User: Which surface does this minibinder cover on its target, 4-carboxymuconolactone decarboxylase from Actinomycetes?

Target: MTQPTPDPERLARGRAAFDAVYGEGKADGLIALQRGRAQDLARYGLEFNFGDVNSRPGLTLRERELITLGVLTALGGVDAQLRGHTRAAVNTGATAEEIVEAVIHTVQYVGFPRALNAVKVVSEALEAHGVALPEPLLPESPLPESPPESPLRE

Starting binder: SNPNVDEKLIEKYHFLIAQAVTVKNTGGDEEEYESLKSQIRAVLSQMSDEEVDYFVDNVMDYTSSNGLGVLGIDFEQVLDVFKEVA

Co-folded model of the target and the binder:
């Protein structure tokens, strides 16, 4: 049986791509946080997700992060990843409007419970980073008014 | 950056807490976890009240901005360890 063949170029590319989104040295921190052989999993994530997939032409990182937000919304139960990718979306140039719109877009496919949970997490992450939430596009509903008094006939 | 706080000290504090979270999440050795808590307390003893407030006020953004969400590390787990050792 052969052992895995190391590919230092994939790791170098993955490290650079990760650090471009999250900051210098962050990929190495990600690996160092894993215990034992789980470091190989973190390394494969850097090599494949960041070095290979995110480095493909055809979509910008901004576009890829917006798609990712939609996928994470649909998965549910991945709040840590959703929070982190909201910040990644901002770092790659997505606006708060685009980020919230990505979640809203998913409602037609995943339903309101997934989208409402996701928009809460996304909104919290934006505000934690000091990014203002976008204003509503729909007008406010008028508050109920007292019924008009009927004119008296006489 | 905030000139009233040592952000490198806060980053060290945050990273040690993240290591402790990882040990908890993977069922690591209780002795390893206690050792990390001691290191966290040592760093905390070097931190001003302003630095502790800054950490707490920014822990969500700090955790997400460092890419830790890829590992499933969320700010709530970081805060849980912080409260345990503070």
């Amino acid at each position: 049986m052969t052992q895995p063949t190391p590919d230092p170029e994939r790791l170098a590319r993955g490290r650079a791509a990760f650090d471009a989104v999250y900051g210098e040295g962050k990929a190495d921190g990600l690996i160092a946080l894993q215990r034992g052989r789980a470091q190989d999993l973190a390394r494969y994530g850097l090599e494949f997700n960041f070095g290979d997939v995110n480095s493909r032409p055809g979509l910008t990182l901004r576009e890829r992060e917006l798609i990712t937000l939609g996928v994470l919304t649909a998965l549910g139960g991945v709040d840590a990843q959703l929070r982190g990718h909201t910040r990644a979306a901002v770092n790659t140039g997505a606006t708060a409007e685009e980020i919230v719109e990505a979640v809203i877009h998913t409602v037609q496919y995943v339903g309101f419970p997934r989208a409402l949970n996701a928009v809460k997490v996304v909104s919290e992450a934006l505000e934690a980073h000091g990014v203002a939430l976008p204003e509503p596009l729909l007008p406010e509903s008028p508050l109920p008014e007292s019924p008009p008094e009927s004119p008296l006939r006489e | 950056s905030n000139p009233n706080v040592d952000e490198k000290l806060i980053e060290k504090y945050h990273f040690l807490i993240a290591q402790a979270v990882t040990v908890k999440n993977t069922g690591g050795d209780e002795e390893e976890y206690e050792s990390l808590k001691s290191q966290i307390r040592a760093v905390l003893s070097q931190m001003s009240d302003e630095e502790v407030d800054y950490f707490v006020d920014n822990v969500m953004d700090y955790t997400s901005s460092n890419g830790l969400g890829v590992l499933g590390i969320d700010f709530e787990q970081v805060l849980d360890v912080f409260k345990e050792v503070a």

Reply: It covers a largely helical surface. The binder's first two helices face the target's K26, L33 and R35, its third helix lies against R83, R87 and H129, and the following loop reaches L30 and Q81. All structures and binding effects here are predictions, with no binder made or tested.

User: Each round mutates the reference, the best binder so far. What does E32D/F75D do?

Reply: Predicted affinity falls sharply, and no reliable pose emerges. In the reference, E32 in helix 2 forms a salt bridge with the target's R35, and F75 in helix 4 rests against its R83. Shortened reach or the lost ring could be responsible.

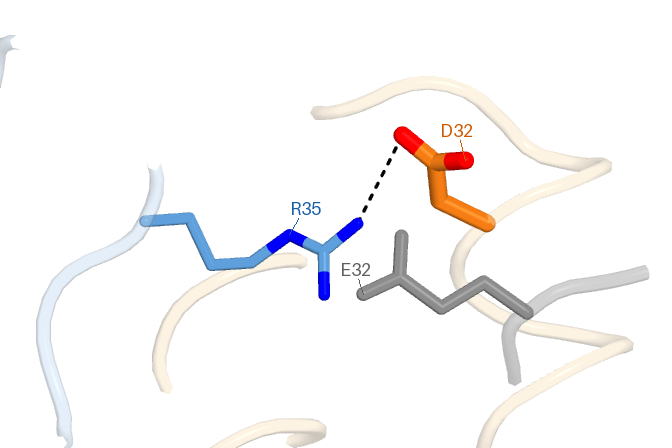
E32D near the target's R35, with the old side chain gray, the new one orange and target residues blue. Each close-up shows one of several predicted models, with close polar atoms joined by dashes; only those that persist from model to model count as bonds in the text.

User: What about D61E/N66K, in helix 3?

Reply: Predicted affinity is lower. E61 keeps the salt bridge to the target's R87 and the hydrogen bond to H129, but leaves A128. K66 still touches the target's K26, bringing like charges together, which may be unfavorable.

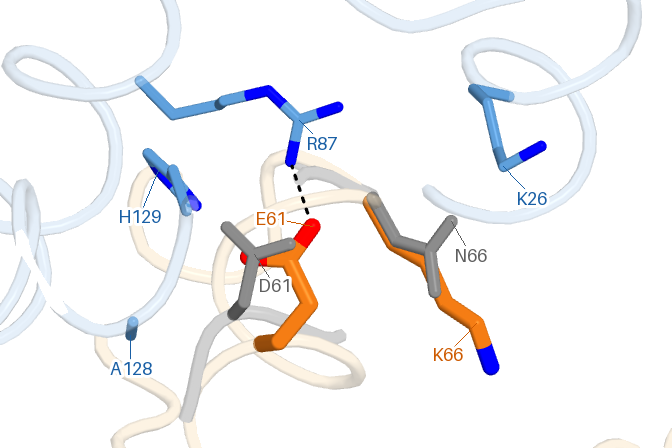
D61E/N66K with the target's K26, R87, A128 and H129.

User: And F15L/S38D/V70E?

Reply: Predicted affinity rises, making this the new reference. In the loop, V70 touched only the target's L30; E70 also reaches F18 and F50 and hydrogen-bonds to H85. That plausibly drives the gain, though no mutation is isolated. L15 in helix 1 merely grazes the target's L33, where phenylalanine covered G29 and L33, and the binder's L68 also leaves L33. Position 38 has no lasting contact either way.

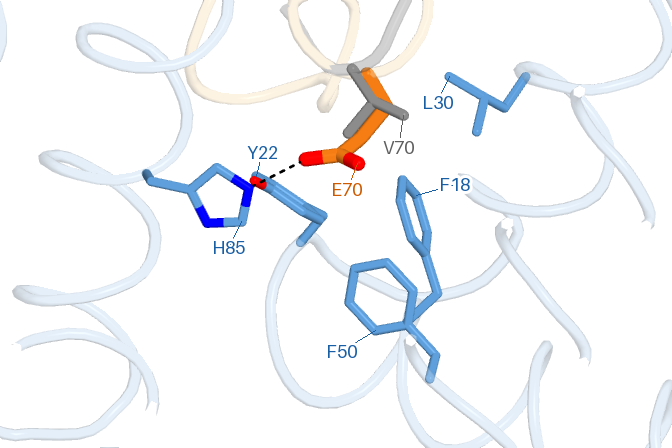
V70E among the target's F18, Y22, L30, F50 and H85.

User: How does T22V/E70Q/L71Q compare with that?

Reply: It is expected to reduce affinity greatly. V22 in helix 1 cannot make threonine's hydrogen bond to the target's L33 backbone. Q70 hydrogen-bonds to the target's Y22 and H85 but leaves F18, L30 and F50. Q71 bonds to the target's Q34 but gives up L33. The new polar bonds may not repay the lost hydrophobic contact.

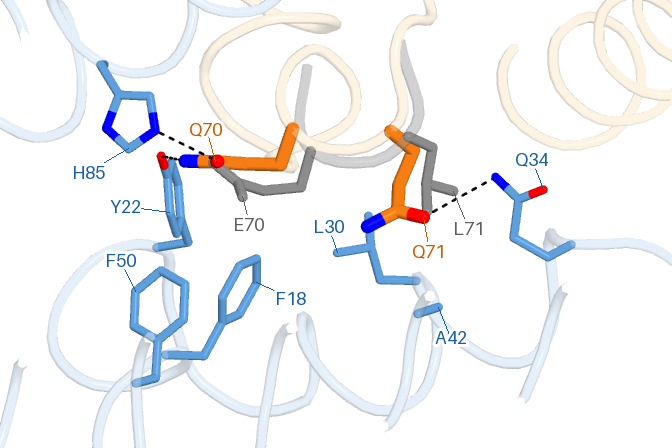
E70Q/L71Q with target residues including Y22, L30, Q34 and H85.

User: What happens with E11K/S65F/N66G?

Reply: Predicted affinity drops steeply, and the binder's placement becomes uncertain. The reference's N66 hydrogen-bonds to the target's K26, with E11 nearby, while S65 sits against R87. Lysine could repel K26, phenylalanine could crowd R87, and glycine could loosen helix 3.

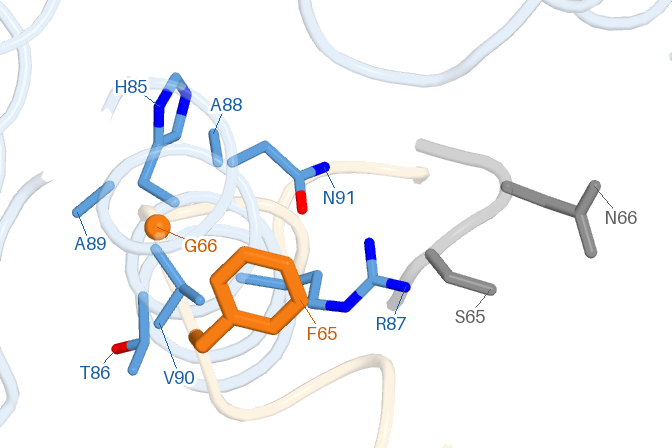
S65F/N66G laid onto the reference pose, near the target's H85, R87 and N91.

User: And L71A/F75V?

Reply: This pair is predicted to impair binding severely. L71 nestles among the target's L30, L33 and Q34, whereas alanine only brushes L30 and Q34, probably leaving a gap. V75 still meets the target's R83. The binder's T22 also loses its hydrogen bond, and its D74 approaches the target's like-charged D79.

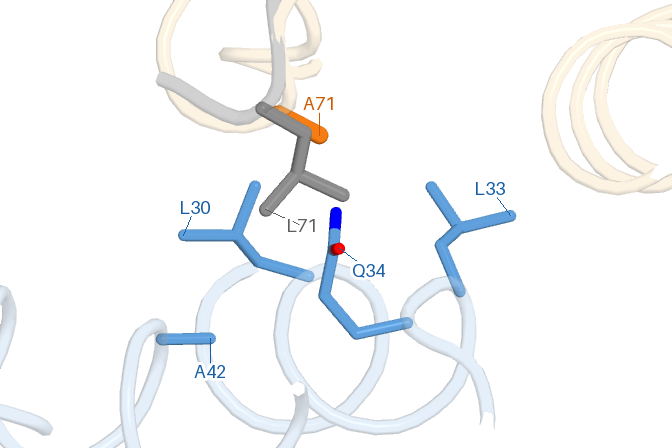
L71A beside the target's L30, L33, Q34 and A42.

User: What does E11S/L15M/D74E give?

Reply: Lower predicted affinity, despite added contacts. S11 drifts from the target's K26, but M15 and the binder's L68 engage L33, and the binder's E76 pairs with R83. In the loop, E74 retains the R83 salt bridge and bonds to the target's A80 backbone, yet also presses against D79. Repulsion there may offset the gains.

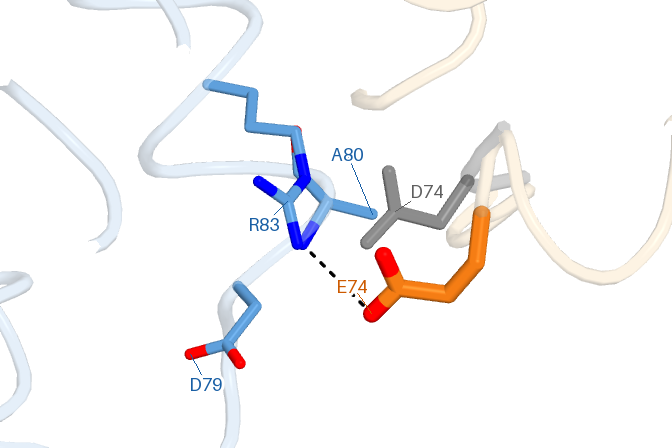
D74E with the target's D79, A80 and R83.

User: How about H14L/F75Y?

Reply: Predicted affinity is higher, and this becomes the reference. The contacts do not explain why: position 14 makes no lasting contact before or after, and Y75 lies against the target's R83 as phenylalanine did. Leucine might stabilize helix 1, or tyrosine might better suit the arginine.

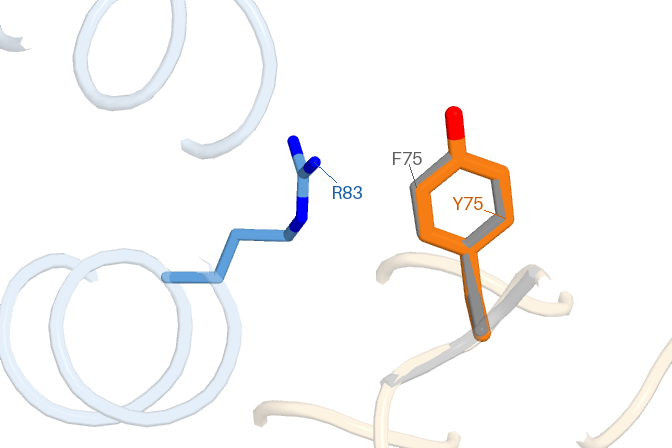
F75Y beside the target's R83.

User: What follows from A18L/N66A?

Reply: A large fall in predicted affinity. L18 in helix 1 touches the target's L33, as alanine did, while A66 loses the hydrogen bond to the target's K26. The binder's E11 also loses its salt bridge to K26, and E70 shifts from the target's Y22 toward L30. Both mutations may disturb this polar network.

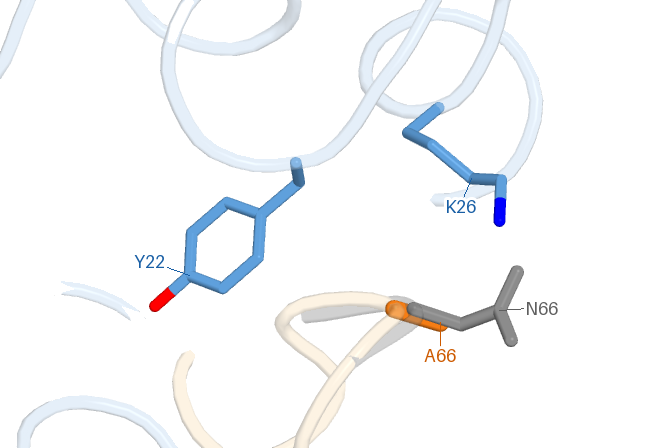
N66A near the target's Y22 and K26.

User: And D61K/E70T?

Reply: Predicted affinity is much lower. K61 touches only the target's H129, forfeiting the hydrogen bond there and the R87 salt bridge. T70 seems too short for the aromatic pocket, losing glutamate's hydrogen bonds to the target's Y22 and H85. The binder's G69 also loses its backbone bond to Q81.

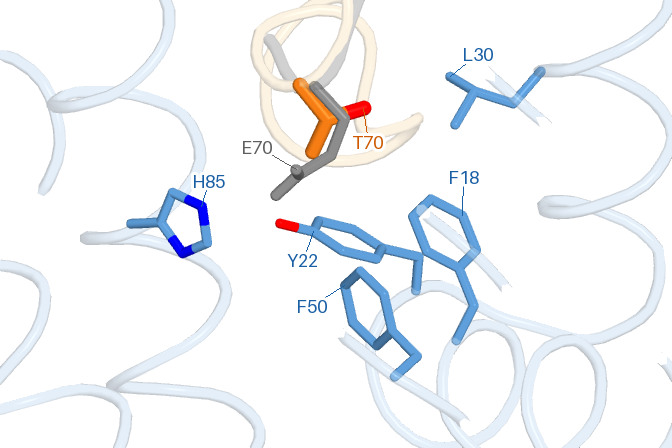
E70T among the target's F18, Y22, L30, F50 and H85.

User: What about Q19M/T22L/M60W?

Reply: These are expected to reduce affinity sharply, and no dependable complex is modelled. In the reference, Q19 skims the target's A32 and L33, T22 lies along L33 to R35, and M60 in helix 3 fits among R83, E124 and A128. Bulk at 22 or 60 may be hard to accommodate.

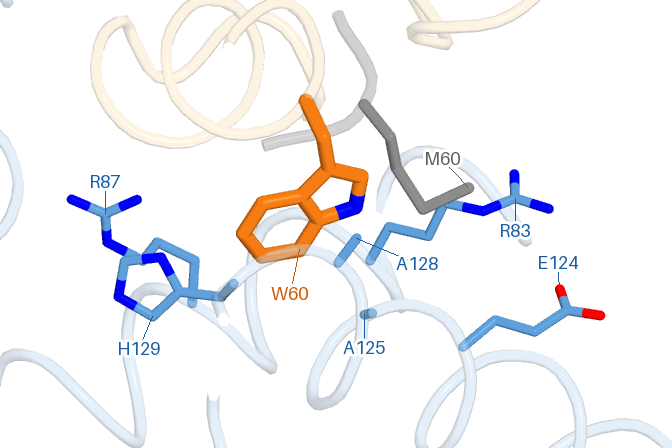
M60W with target residues including R83, E124 and A128.

User: And T22V/M60I?

Reply: Predicted affinity is essentially unchanged, so the reference stays. V22 gives up the backbone hydrogen bond but still touches the target's L33 and R35, and I60 keeps R83 and A128 while leaving E124. Similarly sized side chains appear tolerated, and that bond seems dispensable.

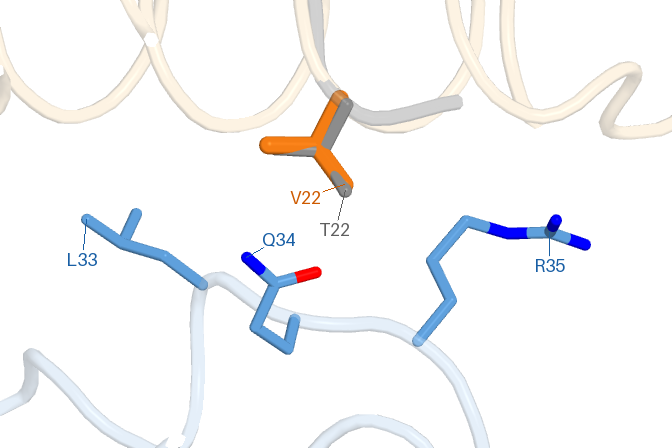
T22V beside the target's L33, Q34 and R35.

User: What does M60Y/G67F do?

Reply: It is predicted to impair binding greatly, with no trustworthy pose. The loop's G67 lies close to the target's F18, Y22 and L30, where a ring may not fit. Tyrosine likewise adds bulk where M60 meets the target's R83, E124 and A128.

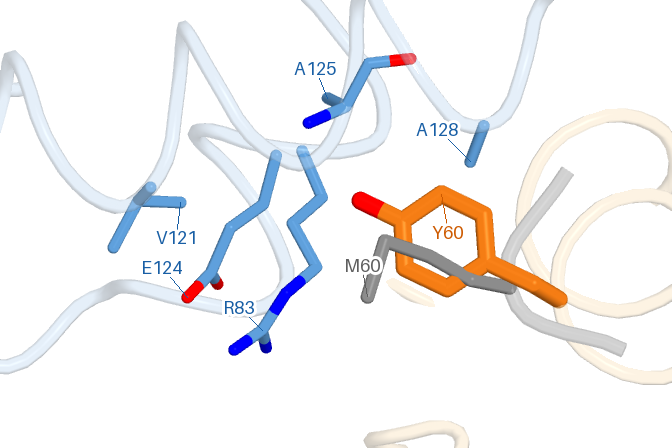
M60Y near the target's R83, V121, E124, A125 and A128.

User: How does E32Q/E70G fare?

Reply: Predicted affinity falls. Neutral Q32 loses the salt bridge to the target's R35, although the binder's T26 gains contact with that arginine. G70 vacates the aromatic pocket and only skims the target's Q81. Either loss could account for the decline.

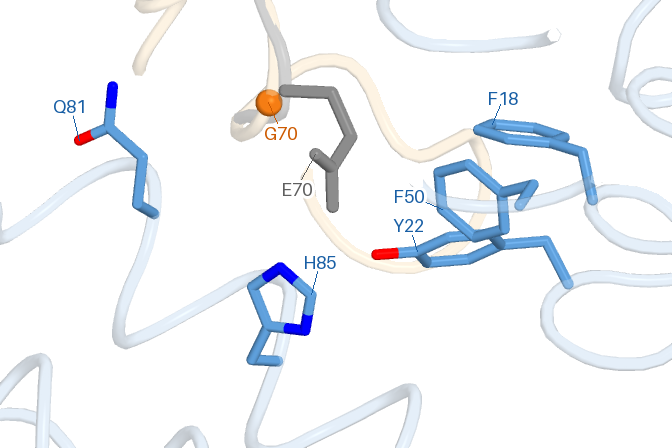
E70G with the target's F18, Y22, F50, Q81 and H85.

User: And T22V/E34R/M60Y?

Reply: Predicted affinity is far lower, which the contacts do not explain. V22 loses its hydrogen bond but stays against the target's L33 to R35, and position 34 in helix 2 remains off the interface. Y60 even adds a hydrogen bond to the target's R83 and contact with A125. Since T22V was tolerated alongside M60I, suspicion falls on tyrosine's bulk or the charge reversal.

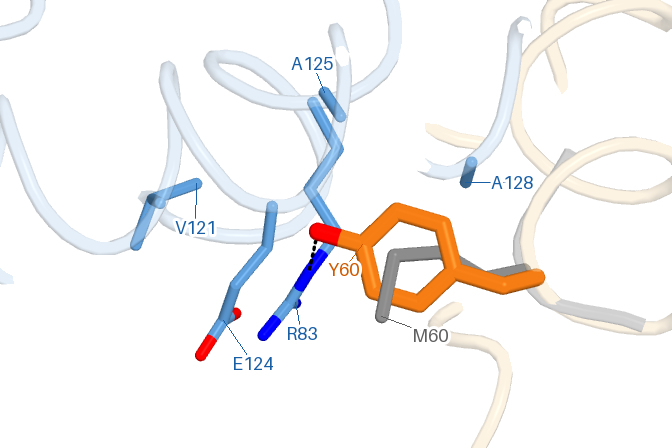
M60Y with target residues including R83, E124 and A125.

User: What about E11D/L15M?

Reply: This is expected to reduce affinity. D11 preserves the salt bridge to the target's K26, and M15 meets L33 more fully than leucine. However, the binder's T22 loses side-chain contact with L33, and E70 sits less snugly against the target's Y22, so small shifts may carry the cost.

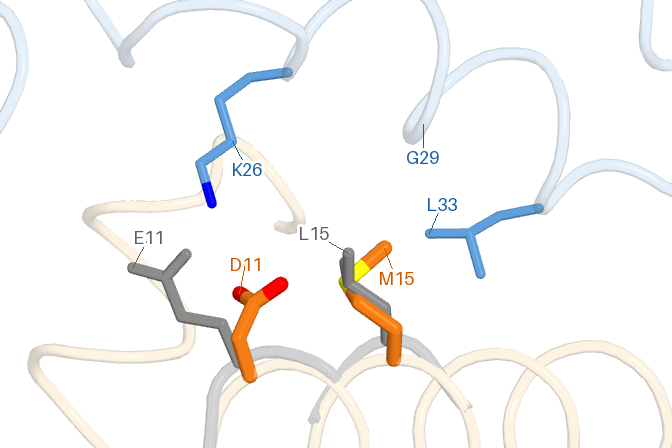
E11D/L15M beside the target's K26, G29 and L33.

User: And T26A/D61W?

Reply: Predicted affinity falls a long way. A26 in helix 1 loses threonine's hydrogen bond to the target's R35. W61 still bonds to the target's H129 but gives up A128 and the R87 salt bridge. Two target arginines thus lose polar partners, a likely cause.

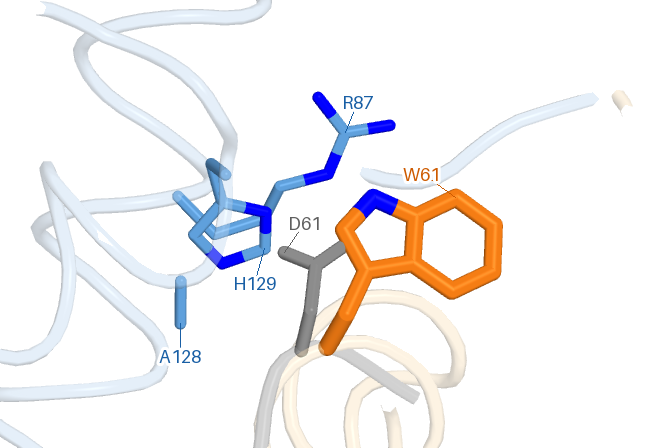
D61W near the target's R87, A128 and H129.

User: What does A18V/D61V do?

Reply: It is predicted to impair binding. V18 keeps alanine's contact with the target's L33. V61 stays against the target's A128 and H129 but forms neither the salt bridge nor the hydrogen bond, and the binder's S65 leaves R87. New hydrogen bonds from the binder's S64 and L71 apparently do not compensate.

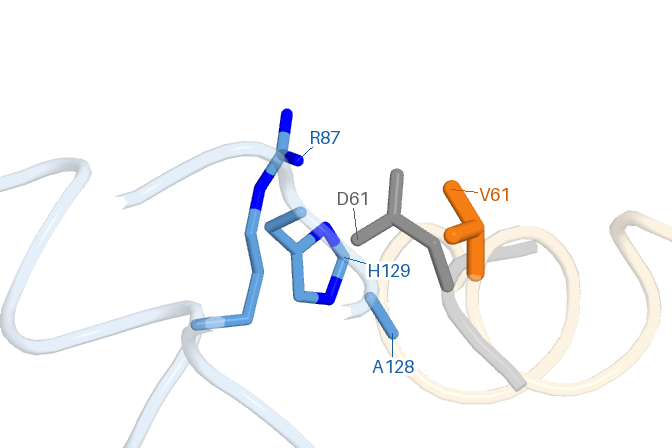
D61V with the target's R87, A128 and H129.

User: Which design comes out best?

Reply: The one carrying H14L/F15L/S38D/V70E/F75Y, with a confidently modelled interface and much higher predicted affinity than the start.

Final binder: SNPNVDEKLIEKYLLLIAQAVTVKNTGGDEEEYESLKDQIRAVLSQMSDEEVDYFVDNVMDYTSSNGLGELGIDYEQVLDVFKEVA

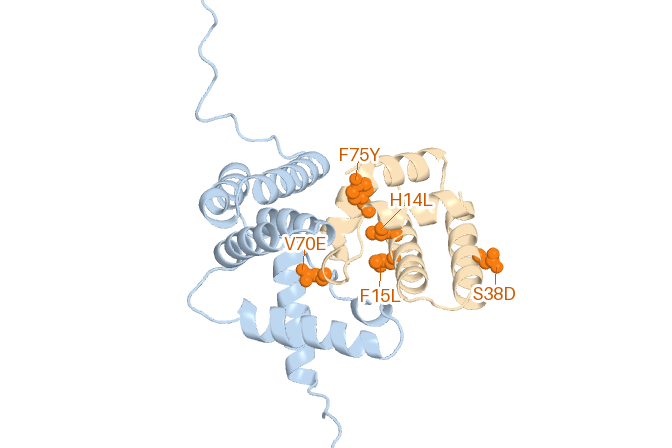
The final complex, with the target pale blue, the binder pale orange and side chains that differ from the start as orange spheres.

User: So what does this target want from a binder?

Reply: Mutations came in groups, so individual preferences are inferred. The predictions favor glutamate at binder position 70, long enough to reach the target's F18 and F50 while hydrogen-bonding to Y22 and H85, and leucine at 71 to cover L30 and L33.

They also favor acidic or polar partners for the target's basic residues: the binder's D61 for R87 and H129, D74 for R83, E32 and T26 for R35, and E11 and N66 for K26. Tyrosine suits binder position 75, against R83. Threonine or valine appears acceptable at 22, and methionine or isoleucine at 60.

The predictions discourage rings at binder positions 60, 61, 65 and 67, larger side chains at 18, short ones at 70 and 71, lysine facing the target's K26 or R87, and an acid reaching toward its D79.